A tryptophan on a helix near the C-terminal end of the target, the bacterial ribosomal silencing factor RsfS, is the most distinctive residue of this binding site.

Target sequence: MTLDELTHLAAEAIDDLKGRDLRQLEVADLTSVTDRMLLVTGTSNRHVKSIANAVIMASKQSGRRPLGIEGLDQAEWVLVDLGDVVVHVMTAQSRAFYQLEKLWSAPGEGDISEPEAGSEDLGAGS

Starting minibinder, 64 residues: SNAPFQGMLKGFIRLVLGRLVRAGRERNPEVAALMRRLREMVESGEPVDVDELRDILRRLKELQ

That tryptophan, W104, forms a hydrophobic surface with the target's neighbouring L103 and strand residues M37, W77 and L79. The target's acidic E70 and D81 and its A28–T34 loop border this surface, and the binder meets it with helices 1 and 3. All structures and outcomes here are computational predictions assessed at the interface, and none is measured.

## Variant 1: K61R

Binder K61, on helix 3, hydrogen-bonds to the backbone of target A28 and lies against D29, L30 and T31. With K61R, the design is predicted to bind far worse. No reliable binding mode emerges. The charge is preserved, so the bulkier guanidinium group may fit this loop poorly.

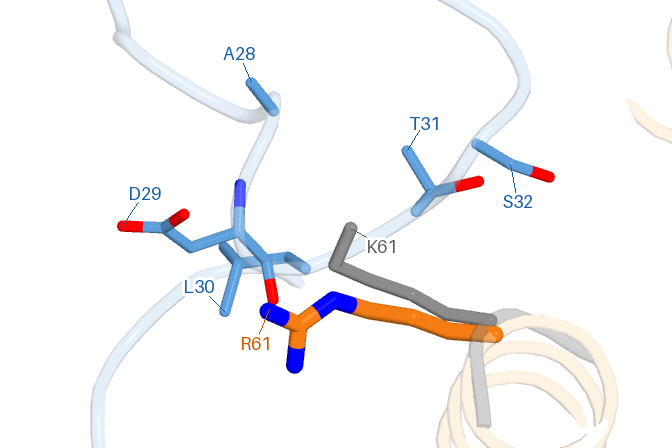
K61R overlaid on the earlier pose beside target A28–S32, with the old side chain gray, the new one orange and target residues blue. Only one of the repeated predictions is pictured each time, with dashes for its possible hydrogen bonds; the description keeps to bonds found in a majority of the models.

## Variant 2: R19L

R19L replaces a helix 1 arginine that forms a salt bridge with target D81 and hydrogen-bonds to the backbones of V33 and G83. The variant comes out far behind in the prediction and cannot be placed with confidence. Leucine can make none of these polar interactions, which probably anchor the helix.

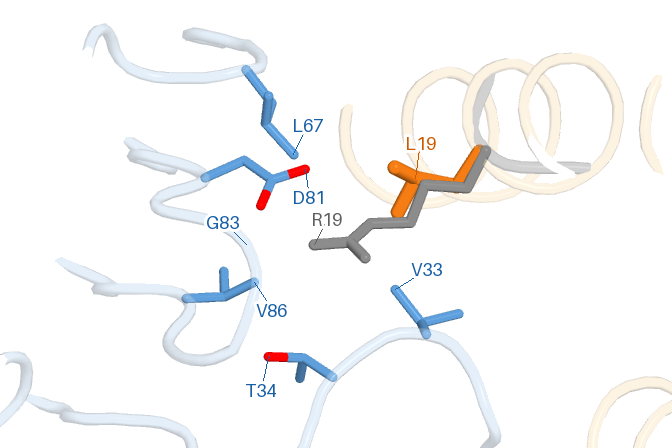
R19L overlaid on the earlier pose, near target V33, D81 and G83.

## Variant 3: F5K and K61G

F5K changes a helix 1 ring resting on target W77, Q99 and L100, while K61G removes the side chain at the target's A28–T31 loop. The pair is predicted to be highly damaging, and the complex is uncertain. Either a charge on a hydrophobic patch or a helix-loosening glycine could be responsible.

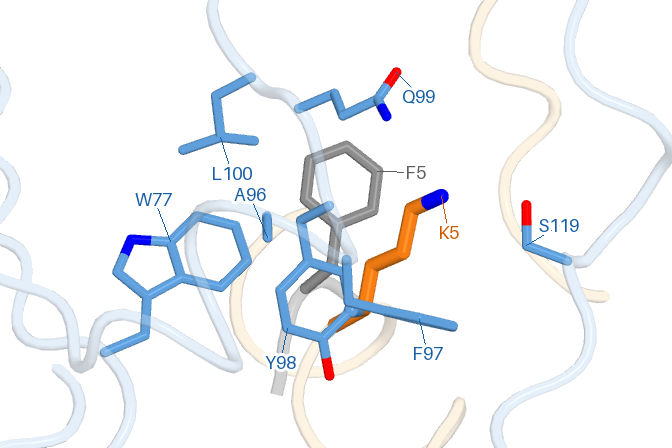
F5K near target W77, Q99 and L100.

## Variant 4: F12Y and K61Y

F12Y adds a hydroxyl to the helix 1 ring touching target M37, L79 and W104, and K61Y replaces the loop-binding lysine. This variant ranks far worse, with no dependable pose. Burying a hydroxyl among nonpolar residues may be costly, though the substitutions cannot be judged separately.

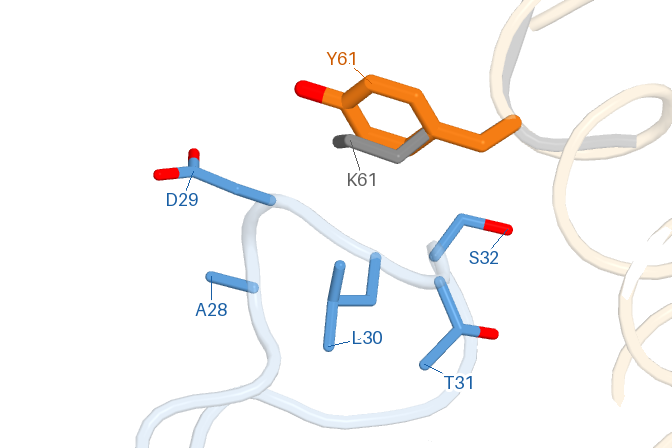
K61Y overlaid on the earlier pose beside target A28–S32.

## Variant 5: F5W and R19W

F5W enlarges the ring against target W77, and R19W replaces the partner of target D81. Predicted binding is far worse, and no convincing complex forms. As in variant 2, the salt bridge becomes impossible, which may be explanation enough and leaves the effect of F5W unknown.

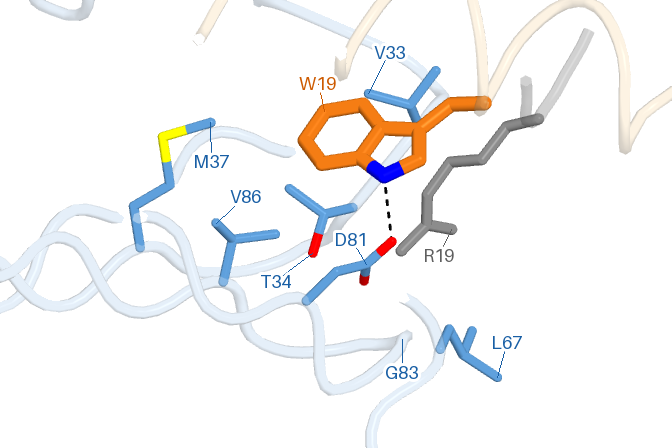
R19W near target V33, D81 and G83.

## Variant 6: Q64A

Q64A shortens the binder's last residue, which only grazes target S32. The variant comes out behind in the prediction, with its placement uncertain. So faint a contact does not readily explain the result.

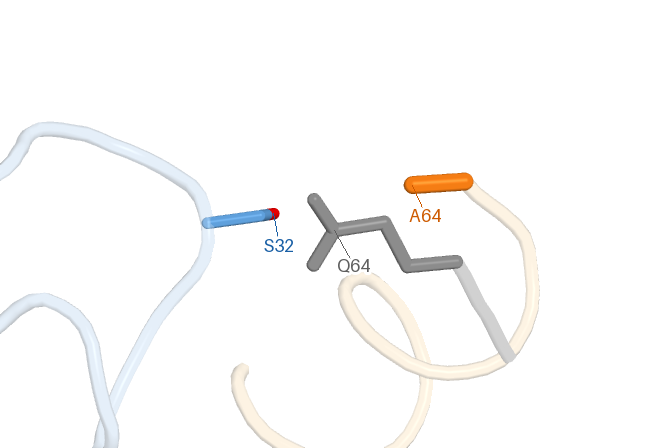
Q64A near target S32.

## Variant 7: F5K and R54F

F5K again replaces the ring on target W77. R54F changes a helix 3 arginine that lies on target L103 and hydrogen-bonds to the backbone of S105. Together they rank far worse and yield no trustworthy pose. Both variants containing F5K fare badly, consistent with a need for a nonpolar residue there, but neither isolates it.

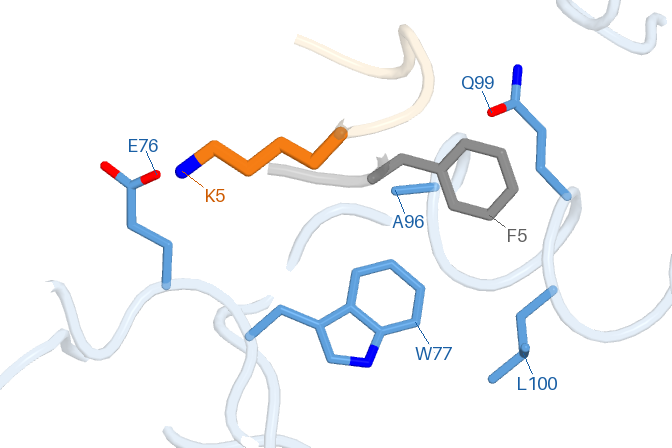
F5K overlaid on the earlier pose, near target W77, Q99 and L100.

## Variant 8: P4A and L15I

Both substitutions lie in helix 1, where P4 touches target E76 and L15 spans target G68, E70, L79 and D81. The pair is predicted to be advantageous and becomes the running best. Binder A4 still meets E76, while I15 concentrates on L79 and D81. Alanine may regularize the start of the helix, or isoleucine may fit the strands more snugly; their contributions are not separated.

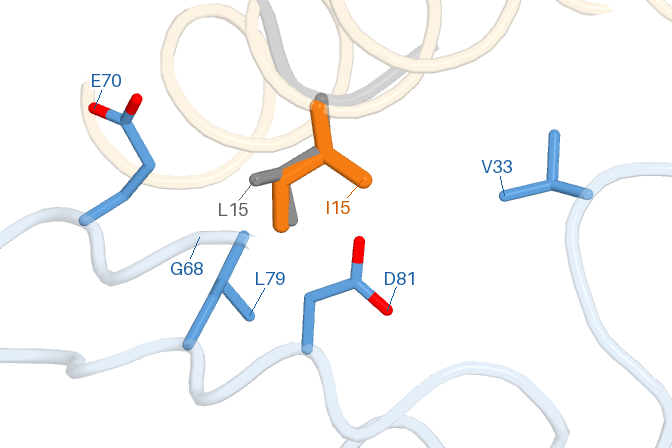
L15I near target E70, L79 and D81.

## Variant 9: V50P and K61F

V50P alters a helix 3 residue that now just brushes target L103, and K61F puts a ring in place of the lysine bonded to target A28. The variant ranks worse than the running best. Binder P50 has no lasting target contact, while F61 gives up the hydrogen bond and lies along target D29–S32. Proline may disturb the helix, so the ring is not necessarily at fault.

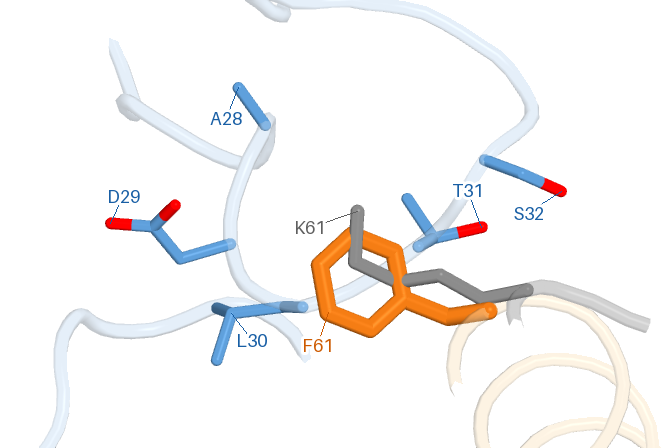
K61F beside target A28–S32.

## Variant 10: I56V and K61F

I56V trims a helix 3 residue with no consistent target contact, and K61F again replaces the lysine at the target loop. The design is predicted to bind far worse and has no well-defined pose. Valine might weaken the binder's own packing, but the contacts do not settle the cause.

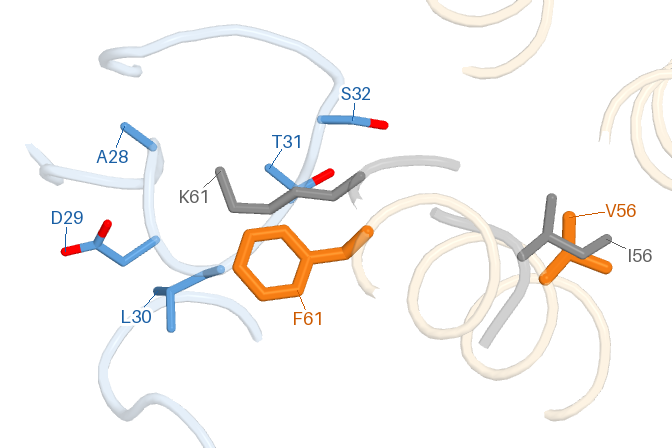
K61F and I56V, with target A28–S32.

## Variant 11: N2K and R54V

N2K changes a helix 1 residue that makes no regular target contact. R54V shortens an arginine that, in the running best, lightly touches target L103 and A106–G108. The pair comes out far behind in the prediction. Binder K2 remains unengaged, and V54 contacts only L103. Valine's short reach and low helix propensity may matter, although the added charge at position 2 could too.

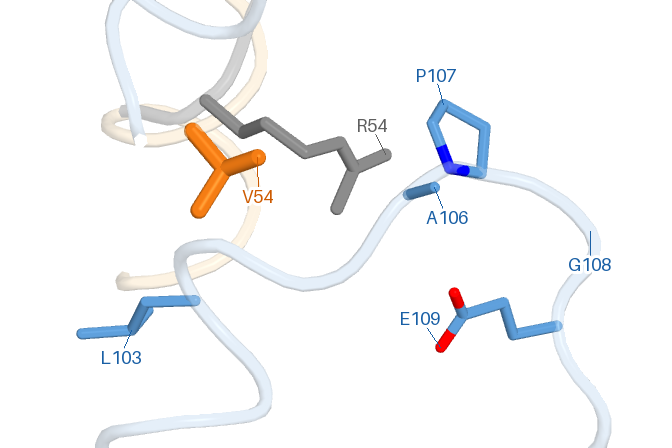
R54V near target L103 and A106–E109.

## Variant 12: L57I

Binder L57, on helix 3, sits against target W104. L57I is predicted to be severely damaging, leaving no credible binding mode. The isomers are similarly hydrophobic, so shape is the likely cause: isoleucine branches next to the backbone and may not meet the indole as leucine does.

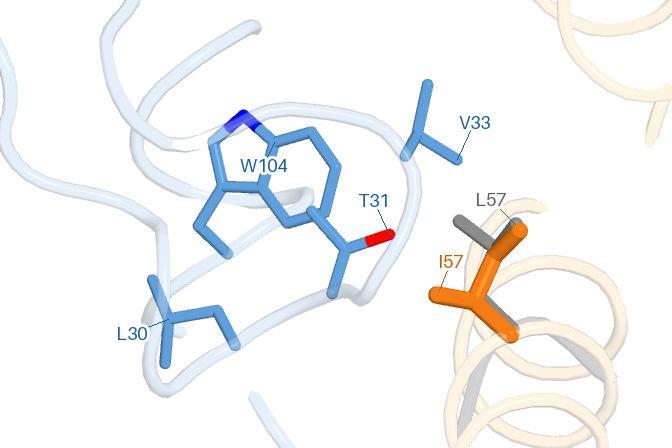
L57I overlaid on the earlier pose, near target L30, V33 and W104.

## Variant 13: L60E

L60E puts an acid at a helix 3 position with no stable target contact. The variant is predicted to bind better and becomes the running best. Binder E60 hydrogen-bonds to target S32. Binder Q64 now also touches and bonds to that serine, and binder R54 gains a hydrogen bond to the backbone of target K102. The carboxylate seems to exploit a polar partner that leucine could not.

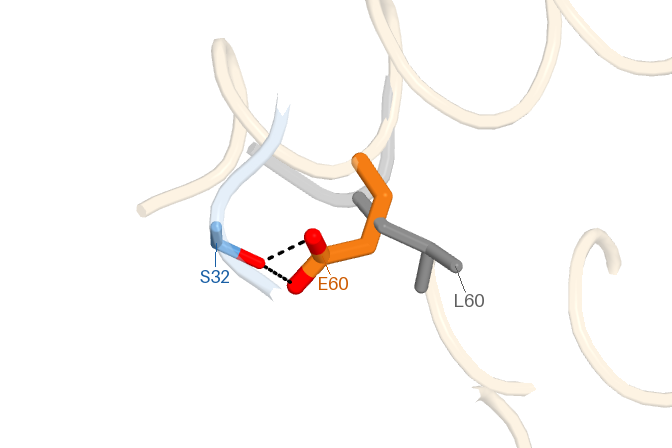
L60E near target S32.

## Variant 14: A23E and K61F

A23E changes a helix 1 residue that does not engage the target, and K61F replaces the lysine that still bonds to target A28. The pair comes out ahead in the prediction and is carried forward. Binder E23 makes no persistent target contact, F61 covers target D29–S32, and binder Q64 loses its hold on S32.

Broad packing by the ring may compensate for the lost hydrogen bonds. However, K61F also appears in variants 9 and 10, which rank worse, so its partner substitution or the newly present E60 may decide the result.

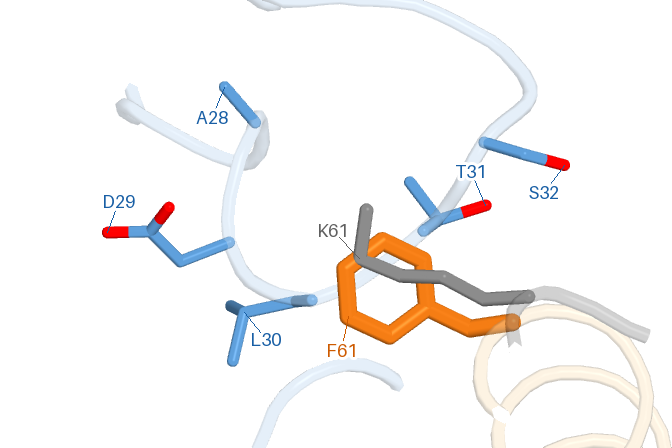
K61F beside target A28–S32.

## Variant 15: R54L and F61Q

R54L replaces the arginine that touches target L103 and bonds to the K102 backbone, and F61Q removes the ring from target D29–S32. The variant ranks far worse. Binder L54 meets target L103 and W104 but forms no hydrogen bond. Binder Q61 recovers the bond to target A28 yet rests only on T31. Elsewhere, binder L53 leaves target L103 and binder F5 gains target A96. The new contacts apparently fail to offset the losses at these two positions.

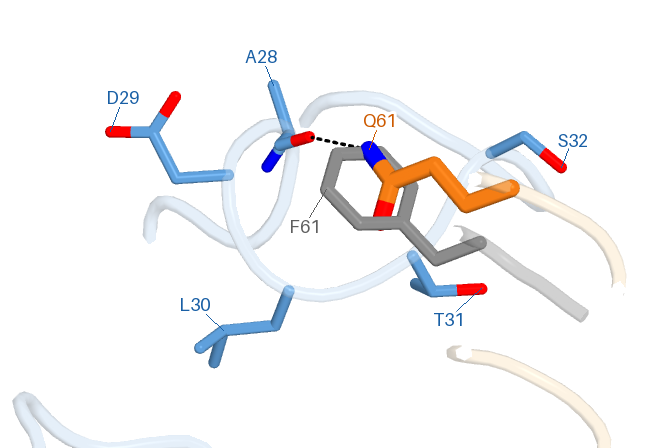
F61Q beside target A28–S32.

## Variant 16: R19L and F61D

R19L again removes the partner of target D81, while F61D exchanges the ring on the target loop for an acid. The combination is predicted to be very damaging, and its pose is unresolved. R19L alone has a similar effect in variant 2; an aspartate near target D29 could add repulsion.

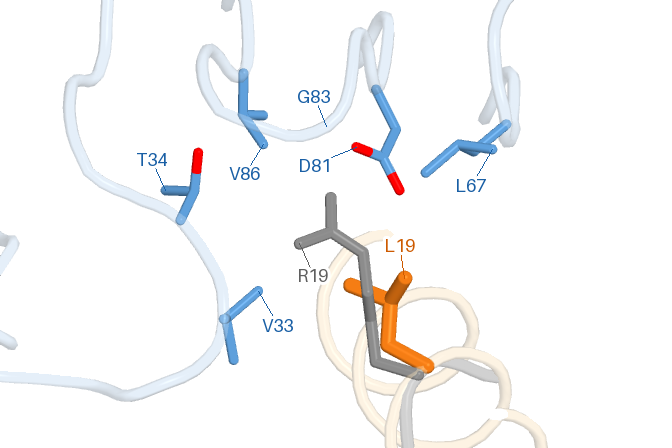
R19L overlaid on the earlier pose, near target V33, D81 and G83.

## Variant 17: A4M

A4M lengthens a helix 1 residue that only skims target E76 and W77. The design is predicted to bind far worse. Binder M4 presses against E76, and binder Q64 regains contact with target S32. These contacts do not explain so large a drop, though a long nonpolar chain may be ill suited to this acidic edge.

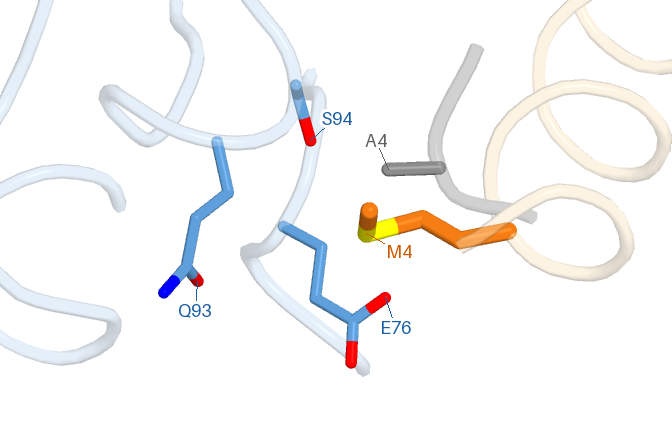
A4M near target E76, Q93 and S94.

## Variant 18: M8E

Binder M8, on helix 1, nestles among target W77, L79 and L100. M8E comes out far behind in the prediction, with no reliable complex. A carboxylate here would probably have to shed water without finding a compensating charge.

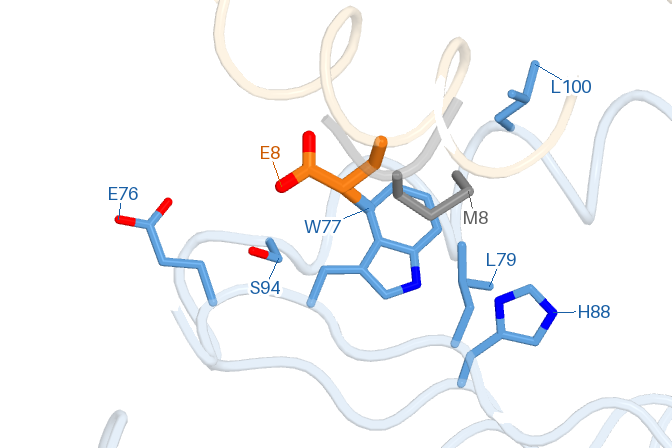
M8E near target W77, L79 and L100.

## The resulting design

The best design overall is variant 14, which carries P4A, L15I, A23E, L60E and K61F. It ranks far better than the starting design, and its predicted interface is confident.

Final sequence: SNAAFQGMLKGFIRIVLGRLVREGRERNPEVAALMRRLREMVESGEPVDVDELRDILRREFELQ

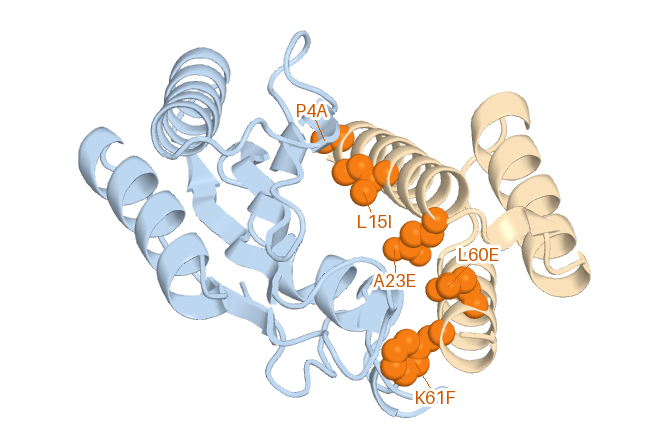
The final complex, with the target pale blue, the binder pale orange and side chains that differ from the start as orange spheres.

The predictions favor a hydrophobic centre with polar anchors at its edges. On binder helix 1, F5, M8, F12 and I15 cover target W77, L79, M37 and W104, while V16 meets target V33. On helix 3, V50 and L53 rest on target L103, and L57 on target W104. Single substitutions support a nonpolar side chain at binder position 8 and leucine's particular shape at 57; the evidence for phenylalanine at 5 and 12 comes only from paired substitutions.

At the edges, the predictions favor arginine at binder position 19, reaching target D81 and the nearby backbone, and glutamate at 60, accepting a hydrogen bond from target S32. Arginine at 54 is also preferred, though never changed alone, and binder R14 forms an untested salt bridge with target E70. Binder position 61 accommodates lysine or, in the final context, phenylalanine along the target loop.

They disfavor charge in the hydrophobic centre, loss of R19, a long side chain such as methionine at binder position 4, and truncation of Q64. Even the conservative K61R and L57I are predicted to be very costly, so this target appears to select for side-chain shape as well as chemical class.